# Side-chain swaps in a minibinder against an actinomycete protein-tyrosine-phosphatase

The site on this protein-tyrosine-phosphatase from Actinomycetes poses a mixed chemical problem. It consists mostly of loops, where tyrosine rings lie among aspartates and exposed backbone groups, with two arginines on an adjoining helix. A binder has to cover the nonpolar surfaces while compensating the polar groups for the water they lose. All structures and binding effects described here come from computation and have yet to be checked by experiment.

Target sequence: MIHVTFVCTGNICRSPMAERIFAEHVRRAGLDGRVRVSSAGTHDYHVGDGADRRTDVVLEAAGYPTGHRAQHVGDDHLSADLVVALDRGHDRLLAHRGVPTDRRRLLRSFDPDADGDSVPDPYYGDIADFELVRDQIEAAVPGLLDWVRQN

Starting minibinder, 63 residues: NEWVEKLFREFPVSEEKKAAIRQLLAEAKGEEALYRFHHVLGYAIRNNDGDVDVEEIRRKAAQ

In silico complex, binder last:
Amino acid sequence: MIHVTFVCTGNICRSPMAERIFAEHVRRAGLDGRVRVSSAGTHDYHVGDGADRRTDVVLEAAGYPTGHRAQHVGDDHLSADLVVALDRGHDRLLAHRGVPTDRRRLLRSFDPDADGDSVPDPYYGDIADFELVRDQIEAAVPGLLDWVRQN
Amino acid sequence: NEWVEKLFREFPVSEEKKAAIRQLLAEAKGEEALYRFHHVLGYAIRNNDGDVDVEEIRRKAAQ
């Protein structure tokens, strides 16, 4: 089973959103028997918390499932077939944790039309910032699906 | 902290709890401690509609 995991700082905003969106598209594509999707945070201060309320709002508005519980990045995530960092800071931390380049990608690298390489942290913002994060994740989904089909 | 005061205007946090939170903010030393405090506090306020447990915030922010 192919394991894809998404990593951000607290696992309440960006990476849970990426997990829920990609898992739903995996299911819609009929790949859920072959692809496992997870997410985790580089820091542990939200472990056990639900997603940020604003994350759940934008997921529900677009018809995606909710119910995420925050996890700290561990050996299960670090051994995934693909470890997707939301920004350069997450990518550097994952490199320091020993994830090799051939299993580590920035999320927006899967979007050929992206104008940057990172998903901005929406934490200090408002609902529009969370909607932007959703849009950027959705734009990366076709490239992520292509990757799992070829691996 | 201007961002914290904005949260206090948006959510019904009691004056006793606001005072305690401001004290915790004043105790945060350095950029990383402040960032952790902001994450713990903001999540607690938004997800509890201002009805926060200040001692839980203190404990989590000290990790």
């Amino acid at each position: 089973m192919i394991h894809v995991t998404f990593v951000c700082t607290g696992n309440i905003c960006r990476s849970p959103m990426a997990e829920r969106i990609f898992a739903e598209h995996v299911r819609r594509a009929g790949l859920d028997g072959r692809v496992r999707v997870s997410s985790a945070g580089t820091h542990d201060y939200h472990v056990g918390d639900g997603a940020d309320r604003r994350t759940d709002v934008v997921l529900e508005a677009a018809g995606y499932p909710t119910g995420h519980r925050a996890q700290h990045v561990g050996d299960d995530h670090l051994s995934a077939d693909l470890v997707v960092a939301l920004d350069r800071g997450h990518d550097r931390l994952l490199a320091h944790r020993g994830v090799p380049t051939d299993r580590r990608r920035l999320l927006r690298s899967f979007d050929p039309d992206a104008d940057g390489d990172s998903v901005p942290d929406p934490y200090y913002g408002d609902i529009a910032d969370f909607e932007l994060v959703r849009d950027q994740i959705e734009a990366a989904v076709p490239g992520l699906l292509d990757w799992v089909r070829q691996n | 902290n201007e961002w914290v005061e904005k949260l206090f205007r948006e959510f019904p946090v009691s004056e006793e709890k606001k005072a305690a939170i401001r004290q915790l903010l004043a105790e945060a030393k350095g950029e990383e401690a402040l960032y952790r405090f902001h994450h713990v506090l903001g999540y607690a306020i938004r997800n509890n509609d201002g009805d926060v447990d200040v001692e839980e915030i203190r404990r989590k922010a000290a990790q």

The binder initially lays helix 3 across target Y45, Y123, Y124 and the stretch from H46 to R54. Binder W3 in helix 1 and K60 in helix 4 add further contacts. Each design is made from the running best and compared with it.

(1) Swapping K to R at position 60 has a neutral predicted effect. Arginine keeps the salt bridge from helix 4 to target D49 and adds a hydrogen bond to the backbone of target Y45. The extra bond brings no evident advantage, suggesting that either cation serves here. The starting design remains the running best.

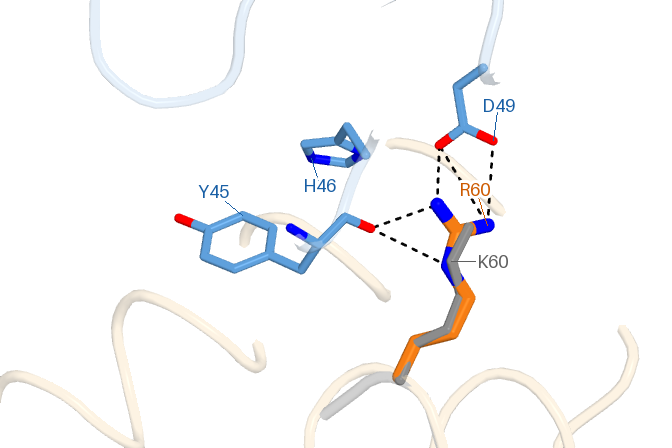
K to R at binder position 60 beside target Y45, H46 and D49, with the old side chain gray, the new one orange and target residues blue. Only one of the repeated predictions is pictured each time, with dashes for its possible hydrogen bonds; the discussion ignores those that don't recur across predictions.

(2) For Y to K at position 43, the predicted effect is negative. This helix 3 tyrosine rests against target I12, H46, D49, G50 and D52 and hydrogen-bonds to the G50 backbone. The lysine design cannot be placed reliably on the target, so loss of the ring's broad packing surface is only a plausible cause.

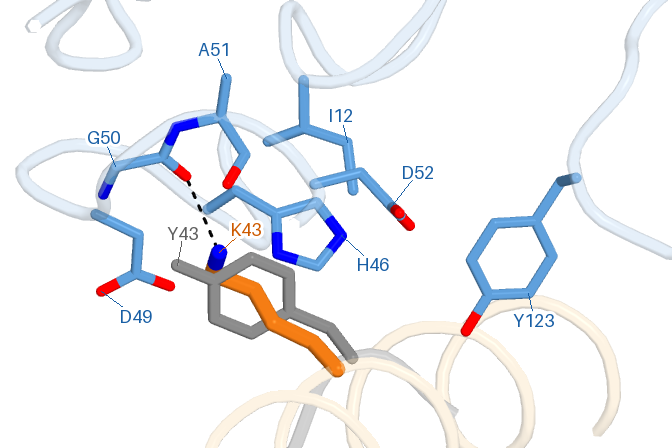
Y to K at binder position 43, among target I12, H46, D49, G50 and D52.

(3) Two swaps, V to A at position 40 and K to A at position 60, together have a negative predicted effect. Binder V40 lies against target Y45, and binder K60 pairs with target D49. Alanine offers less surface and no charge, but the new binding geometry is uncertain and the two contributions cannot be separated.

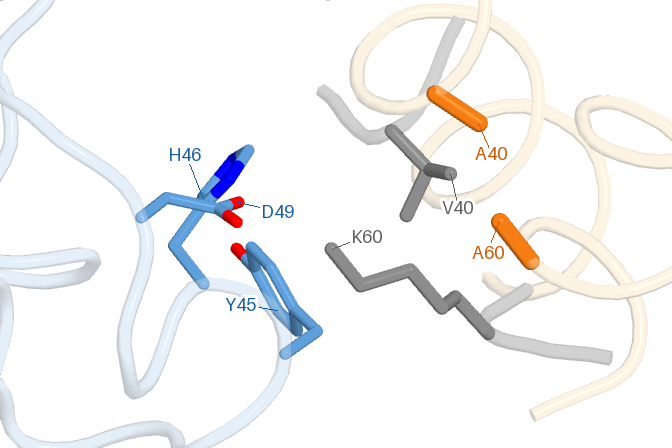
V to A at binder position 40 and K to A at position 60, with target Y45, H46 and D49.

(4) With W to Y at position 3 and Y to G at position 43, the predicted effect is negative. In the running best, binder W3 contacts target Y123 and Y124. This design shrinks that ring and deletes the side chain at 43, where glycine may also loosen the helix. No dependable model of the complex shows which matters more.

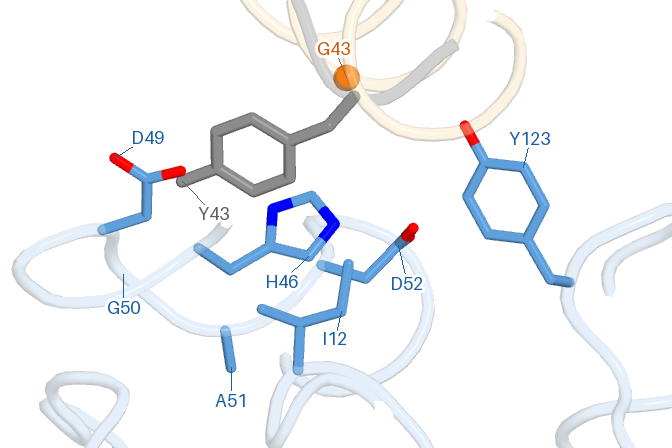
Y to G at binder position 43, with target I12, H46, D49 and G50.

(5) The swap of H to L at position 38 gives a positive predicted effect. Both helix 3 residues touch target Y124 and share a backbone hydrogen bond with target Y123. Leucine gives up histidine's hydrogen bond to target Y124, and binder Y35 loses its hold on target D121 and Y124. A nonpolar side chain may suit the target's ring well enough to outweigh these losses. This design becomes the running best.

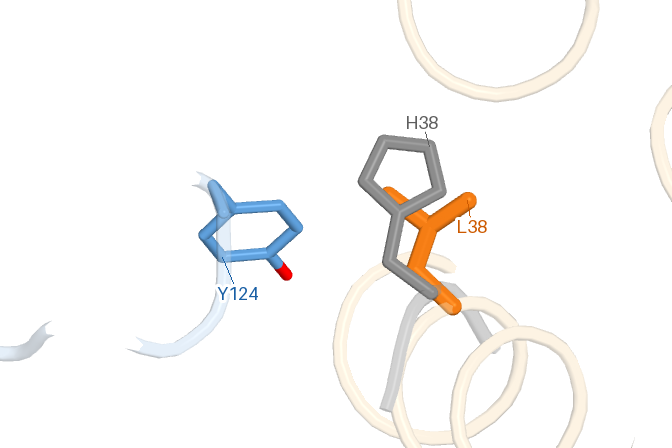
H to L at binder position 38, next to target Y124.

(6) Combining Y to E at position 35 with Y to W at position 43 has a positive predicted effect. Binder Y35 by now only grazes the target, whereas E35 contacts and hydrogen-bonds to target Y45. Tryptophan keeps the packing with target H46, D49 and G50 and the G50 backbone bond, but loses target I12, D52 and Y123. Binder K6 gains a salt bridge to target D126, which also comes near the like-charged binder E10. Neither swap can be credited alone, and both are carried forward.

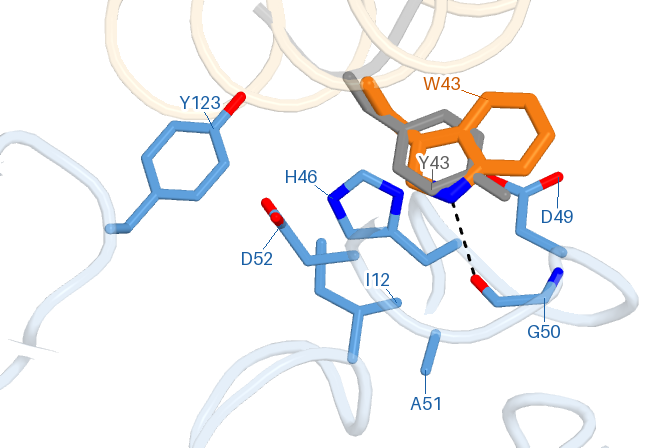
Y to W at binder position 43, with target I12, H46, D49, G50 and D52.

(7) The predicted effect of R to M at position 46 is neutral. Methionine preserves the packing against target R54 and the backbone hydrogen bond with target R53, while removing a positive charge near R54. Binder W3 loses a hydrogen bond to the target Y124 backbone, which may offset any electrostatic relief. The running best keeps R46.

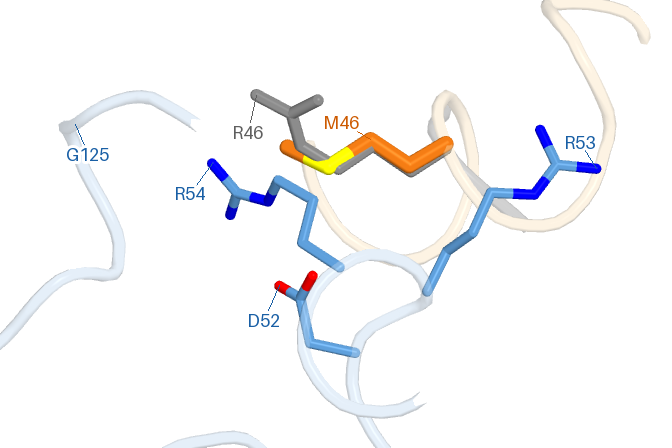
R to M at binder position 46, near target D52, R53 and R54.

(8) When R to Y at position 36 accompanies L to V at position 38, the predicted effect is strongly negative. The new residues still meet target Y45 and Y124, respectively. Binder N47 gains bonds to the backbone of target A51 and R53, but helix 1 loses its hydrogen bond to target Y124 and its salt bridge to target D126. The shorter, beta-branched valine may seat the binder differently, although either swap could be responsible.

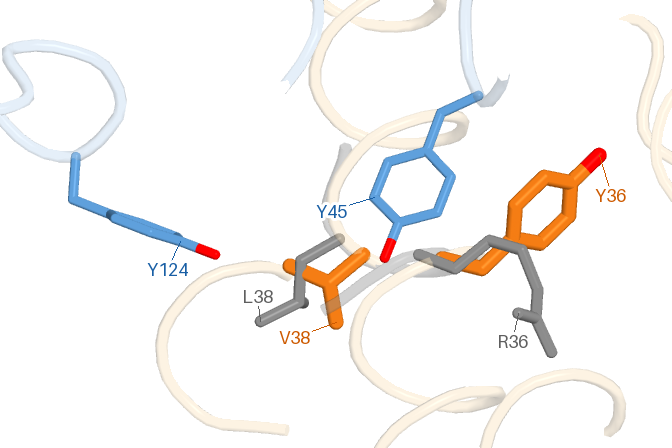
R to Y at binder position 36 and L to V at position 38, with target Y45 and Y124.

(9) Pairing R to N at position 36 with G to I at position 42 produces a large negative predicted effect. Beforehand, binder R36 leans on target Y45 and binder G42 just brushes target Y123. Asparagine has less reach and isoleucine could crowd the target's ring, but both explanations are tentative because the design has no reliably modelled placement.

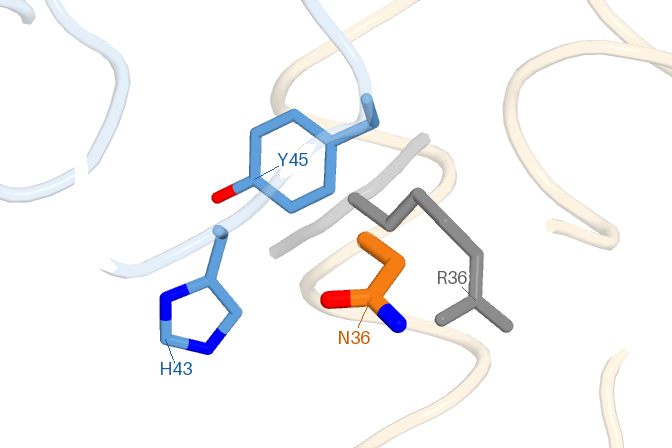
R to N at binder position 36, with target H43 and Y45.

(10) For W to K at position 43, the predicted effect is strongly negative. Lysine touches target I12, H46 and D49 and hydrogen-bonds to the backbone of target G50 and A51. Packing against G50 disappears, however, as does that of binder H39 against target H46. Hydrogen bonds from a flexible chain apparently cannot replace a flat ring.

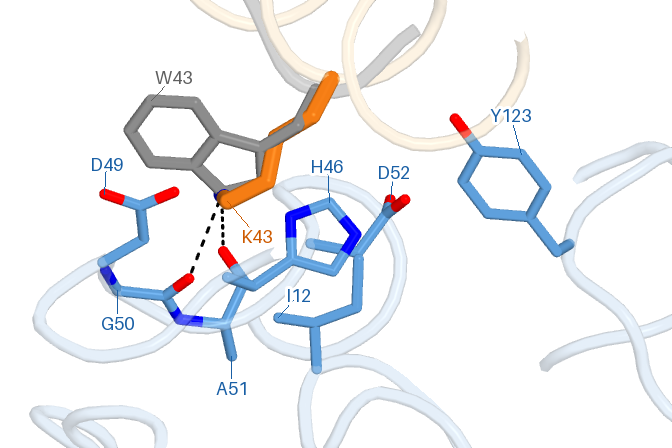
W to K at binder position 43, among target I12, H46, D49, G50 and A51.

(11) Swapping W to Q at position 43 has a negative predicted effect. Glutamine lies against target I12, H46, D52 and Y123, but lacks tryptophan's contacts with target D49 and G50, including the backbone hydrogen bond. The smaller amide seems to cover this loop less well, and the running best retains W43.

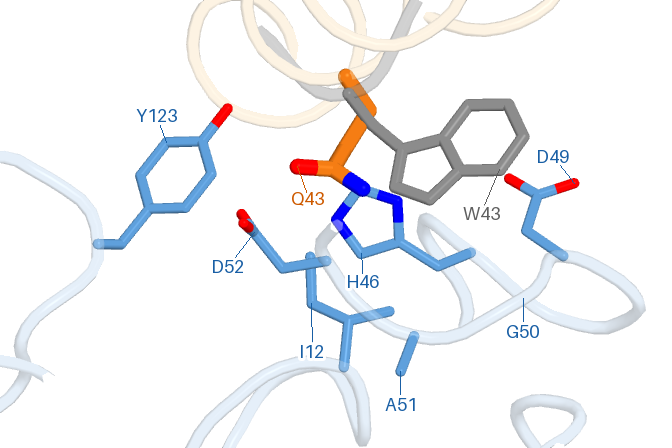
W to Q at binder position 43, with target I12, H46, G50, D52 and Y123.

(12) With W to Y at position 43 and N to Q at position 47, the predicted effect is positive. The restored tyrosine keeps the target G50 bond and regains contact with target I12 and Y123. Binder N47 scarcely reaches target R53, whereas glutamine, one methylene longer, hydrogen-bonds to the backbone of target A51 and R53 and rests against D52 and R53. That reach may contribute, though neither swap is tested alone. Both enter the running best.

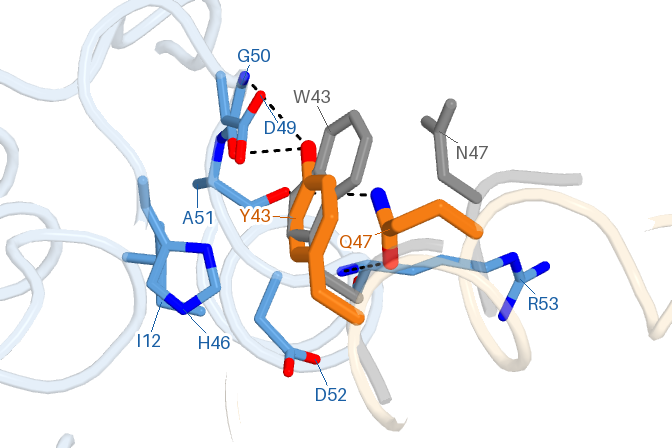
W to Y at binder position 43 and N to Q at position 47, with target I12, G50, A51, D52 and R53.

(13) Together, G to A at position 42 and Y to F at position 43 have a strongly negative predicted effect. Alanine places a methyl group against target Y123. Phenylalanine, lacking the hydroxyl, neither bonds to nor packs against target G50. Binder W3 also loses contact with target Y123, and binder E35 with target Y45. Crowding at 42, the missing hydroxyl at 43, or both could account for the result.

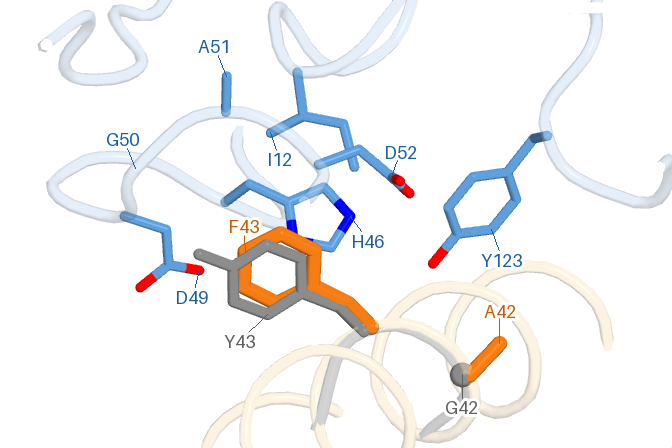
G to A at binder position 42 and Y to F at position 43, with target I12, H46, G50 and Y123.

(14) The predicted effect of R to E at position 46 is negative. Glutamate replaces a like-charge approach to target R54 with salt bridges to target R53 and R54, but itself comes close to target D52. Repulsion there, or the cost of desolvating the carboxylate, may outweigh the new pairs. The contacts alone do not settle it.

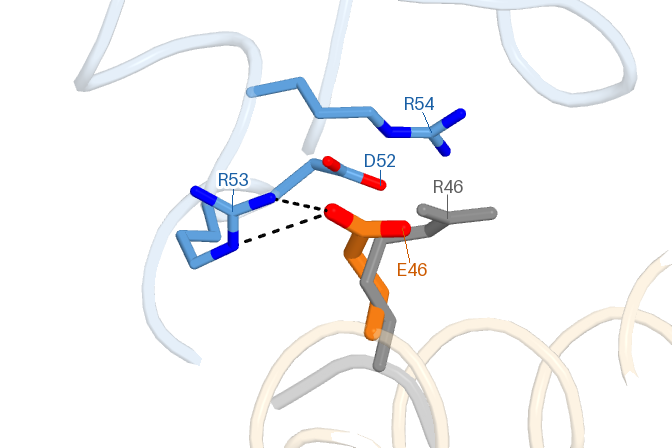
R to E at binder position 46, near target D52, R53 and R54.

(15) A design carrying E to T at position 35 and Q to R at position 47 has essentially no predicted effect. Threonine still touches target Y45 without the hydrogen bond, arginine finds no stable partner, and binder Y43 loses target I12. The contacts do not explain why these losses are tolerated. The running best keeps E35 and Q47.

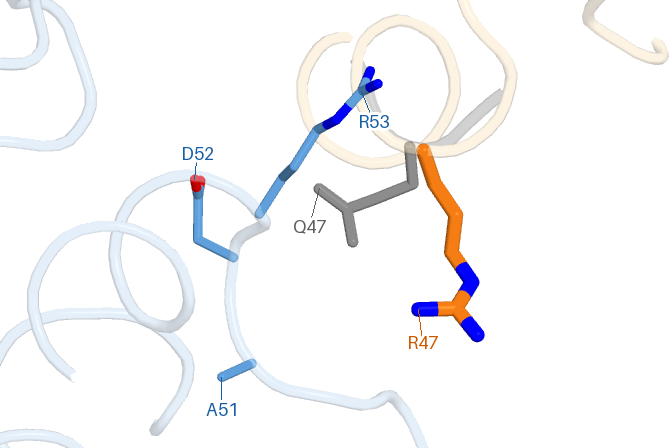
Q to R at binder position 47, beside target A51, D52 and R53.

(16) Swapping L to S at position 38 gives a negative predicted effect. Serine maintains the backbone hydrogen bond with target Y123 and still touches target Y124, while binder W3 loses its bond to the Y124 backbone. A small polar side chain probably covers the ring less effectively than leucine.

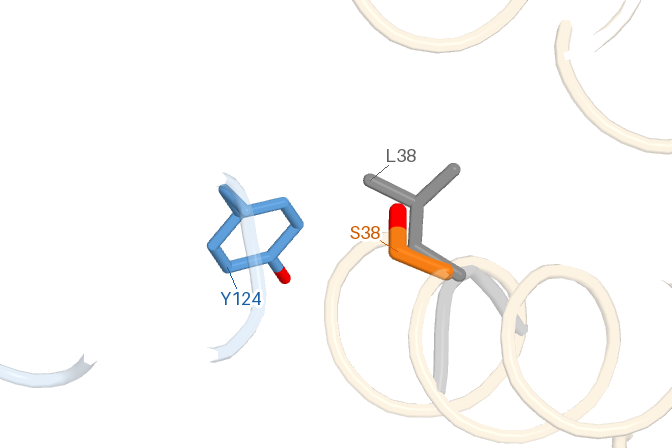
L to S at binder position 38, next to target Y124.

(17) For W to Y at position 3 combined with Y to L at position 43, the predicted effect is strongly negative. Binder Y3 still contacts target Y123 and Y124 but loses the hydrogen bond to the Y124 backbone, where binder K6 gains one. Leucine meets target I12, H46, D49 and D52 without engaging G50. This fits a need for a hydrogen-bonding ring at 43, although the swap at 3 may share the cost.

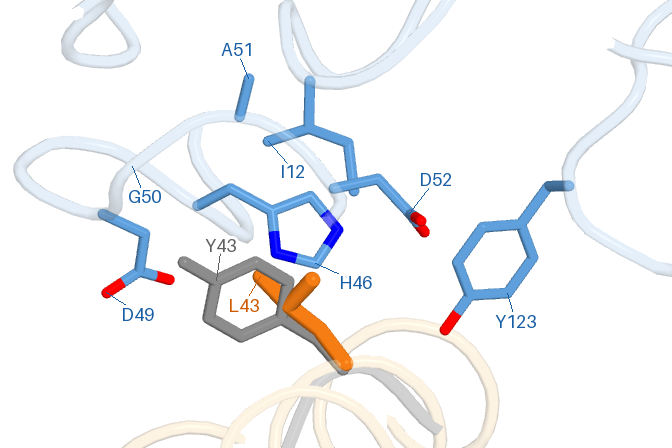
Y to L at binder position 43, among target I12, H46, D49, G50 and D52.

(18) The swap of L to H at position 38 has a negative predicted effect. Histidine makes the same kinds of contact with target Y123 and Y124 as leucine, without recovering its original hydrogen bond to Y124. In agreement with design 5, the preference for leucine probably reflects its nonpolar surface.

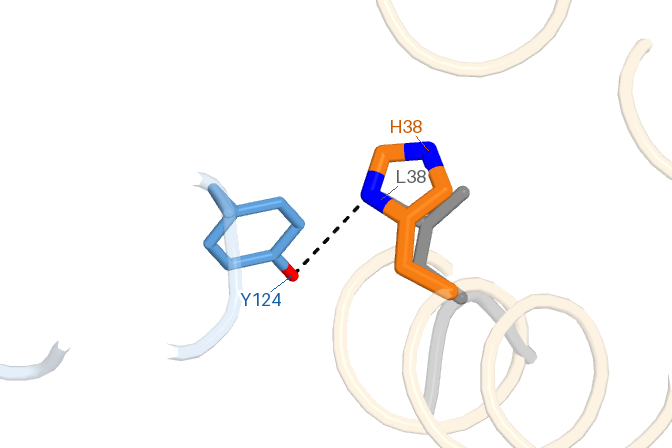
L to H at binder position 38, next to target Y124.

The overall best is design 12, whose predicted binding is far better than that of the start. Its net swaps are Y to E at position 35, H to L at position 38 and N to Q at position 47, and its interface is modelled with confidence.

Final sequence: NEWVEKLFREFPVSEEKKAAIRQLLAEAKGEEALERFLHVLGYAIRQNDGDVDVEEIRRKAAQ

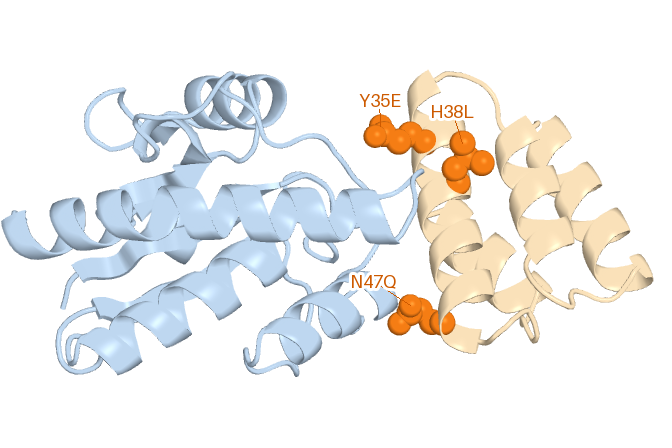
The whole final complex, with the target pale blue, the binder pale orange and the side chains that differ from the start as orange spheres.

The predictions favor a binder that covers the target's tyrosines and sets a ring against the target loop from H46 to G50. Binder position 43 does best with an aromatic side chain that also hydrogen-bonds to the target G50 backbone, meaning tyrosine or tryptophan. Position 38 favors leucine over histidine or serine against target Y124. In the best model, binder W3 contacts target Y123 and Y124, while binder E35, R36 and H39 gather around target Y45 and binder Q47 reaches the backbone of target A51 and R53. Binder K6, R36 and K60 form salt bridges with target D126, D44 and D49, respectively.

Some positions leave room for choice: lysine or arginine serves at 60, arginine or methionine at 46, and threonine at 35 is tolerated together with arginine at 47. The predictions argue against flexible polar side chains at 43 and against glutamate at 46, despite its salt bridges. They also suggest keeping G42, W3 and R36 and avoiding glycine, leucine or phenylalanine at 43 and valine at 38, although that evidence comes only from paired swaps.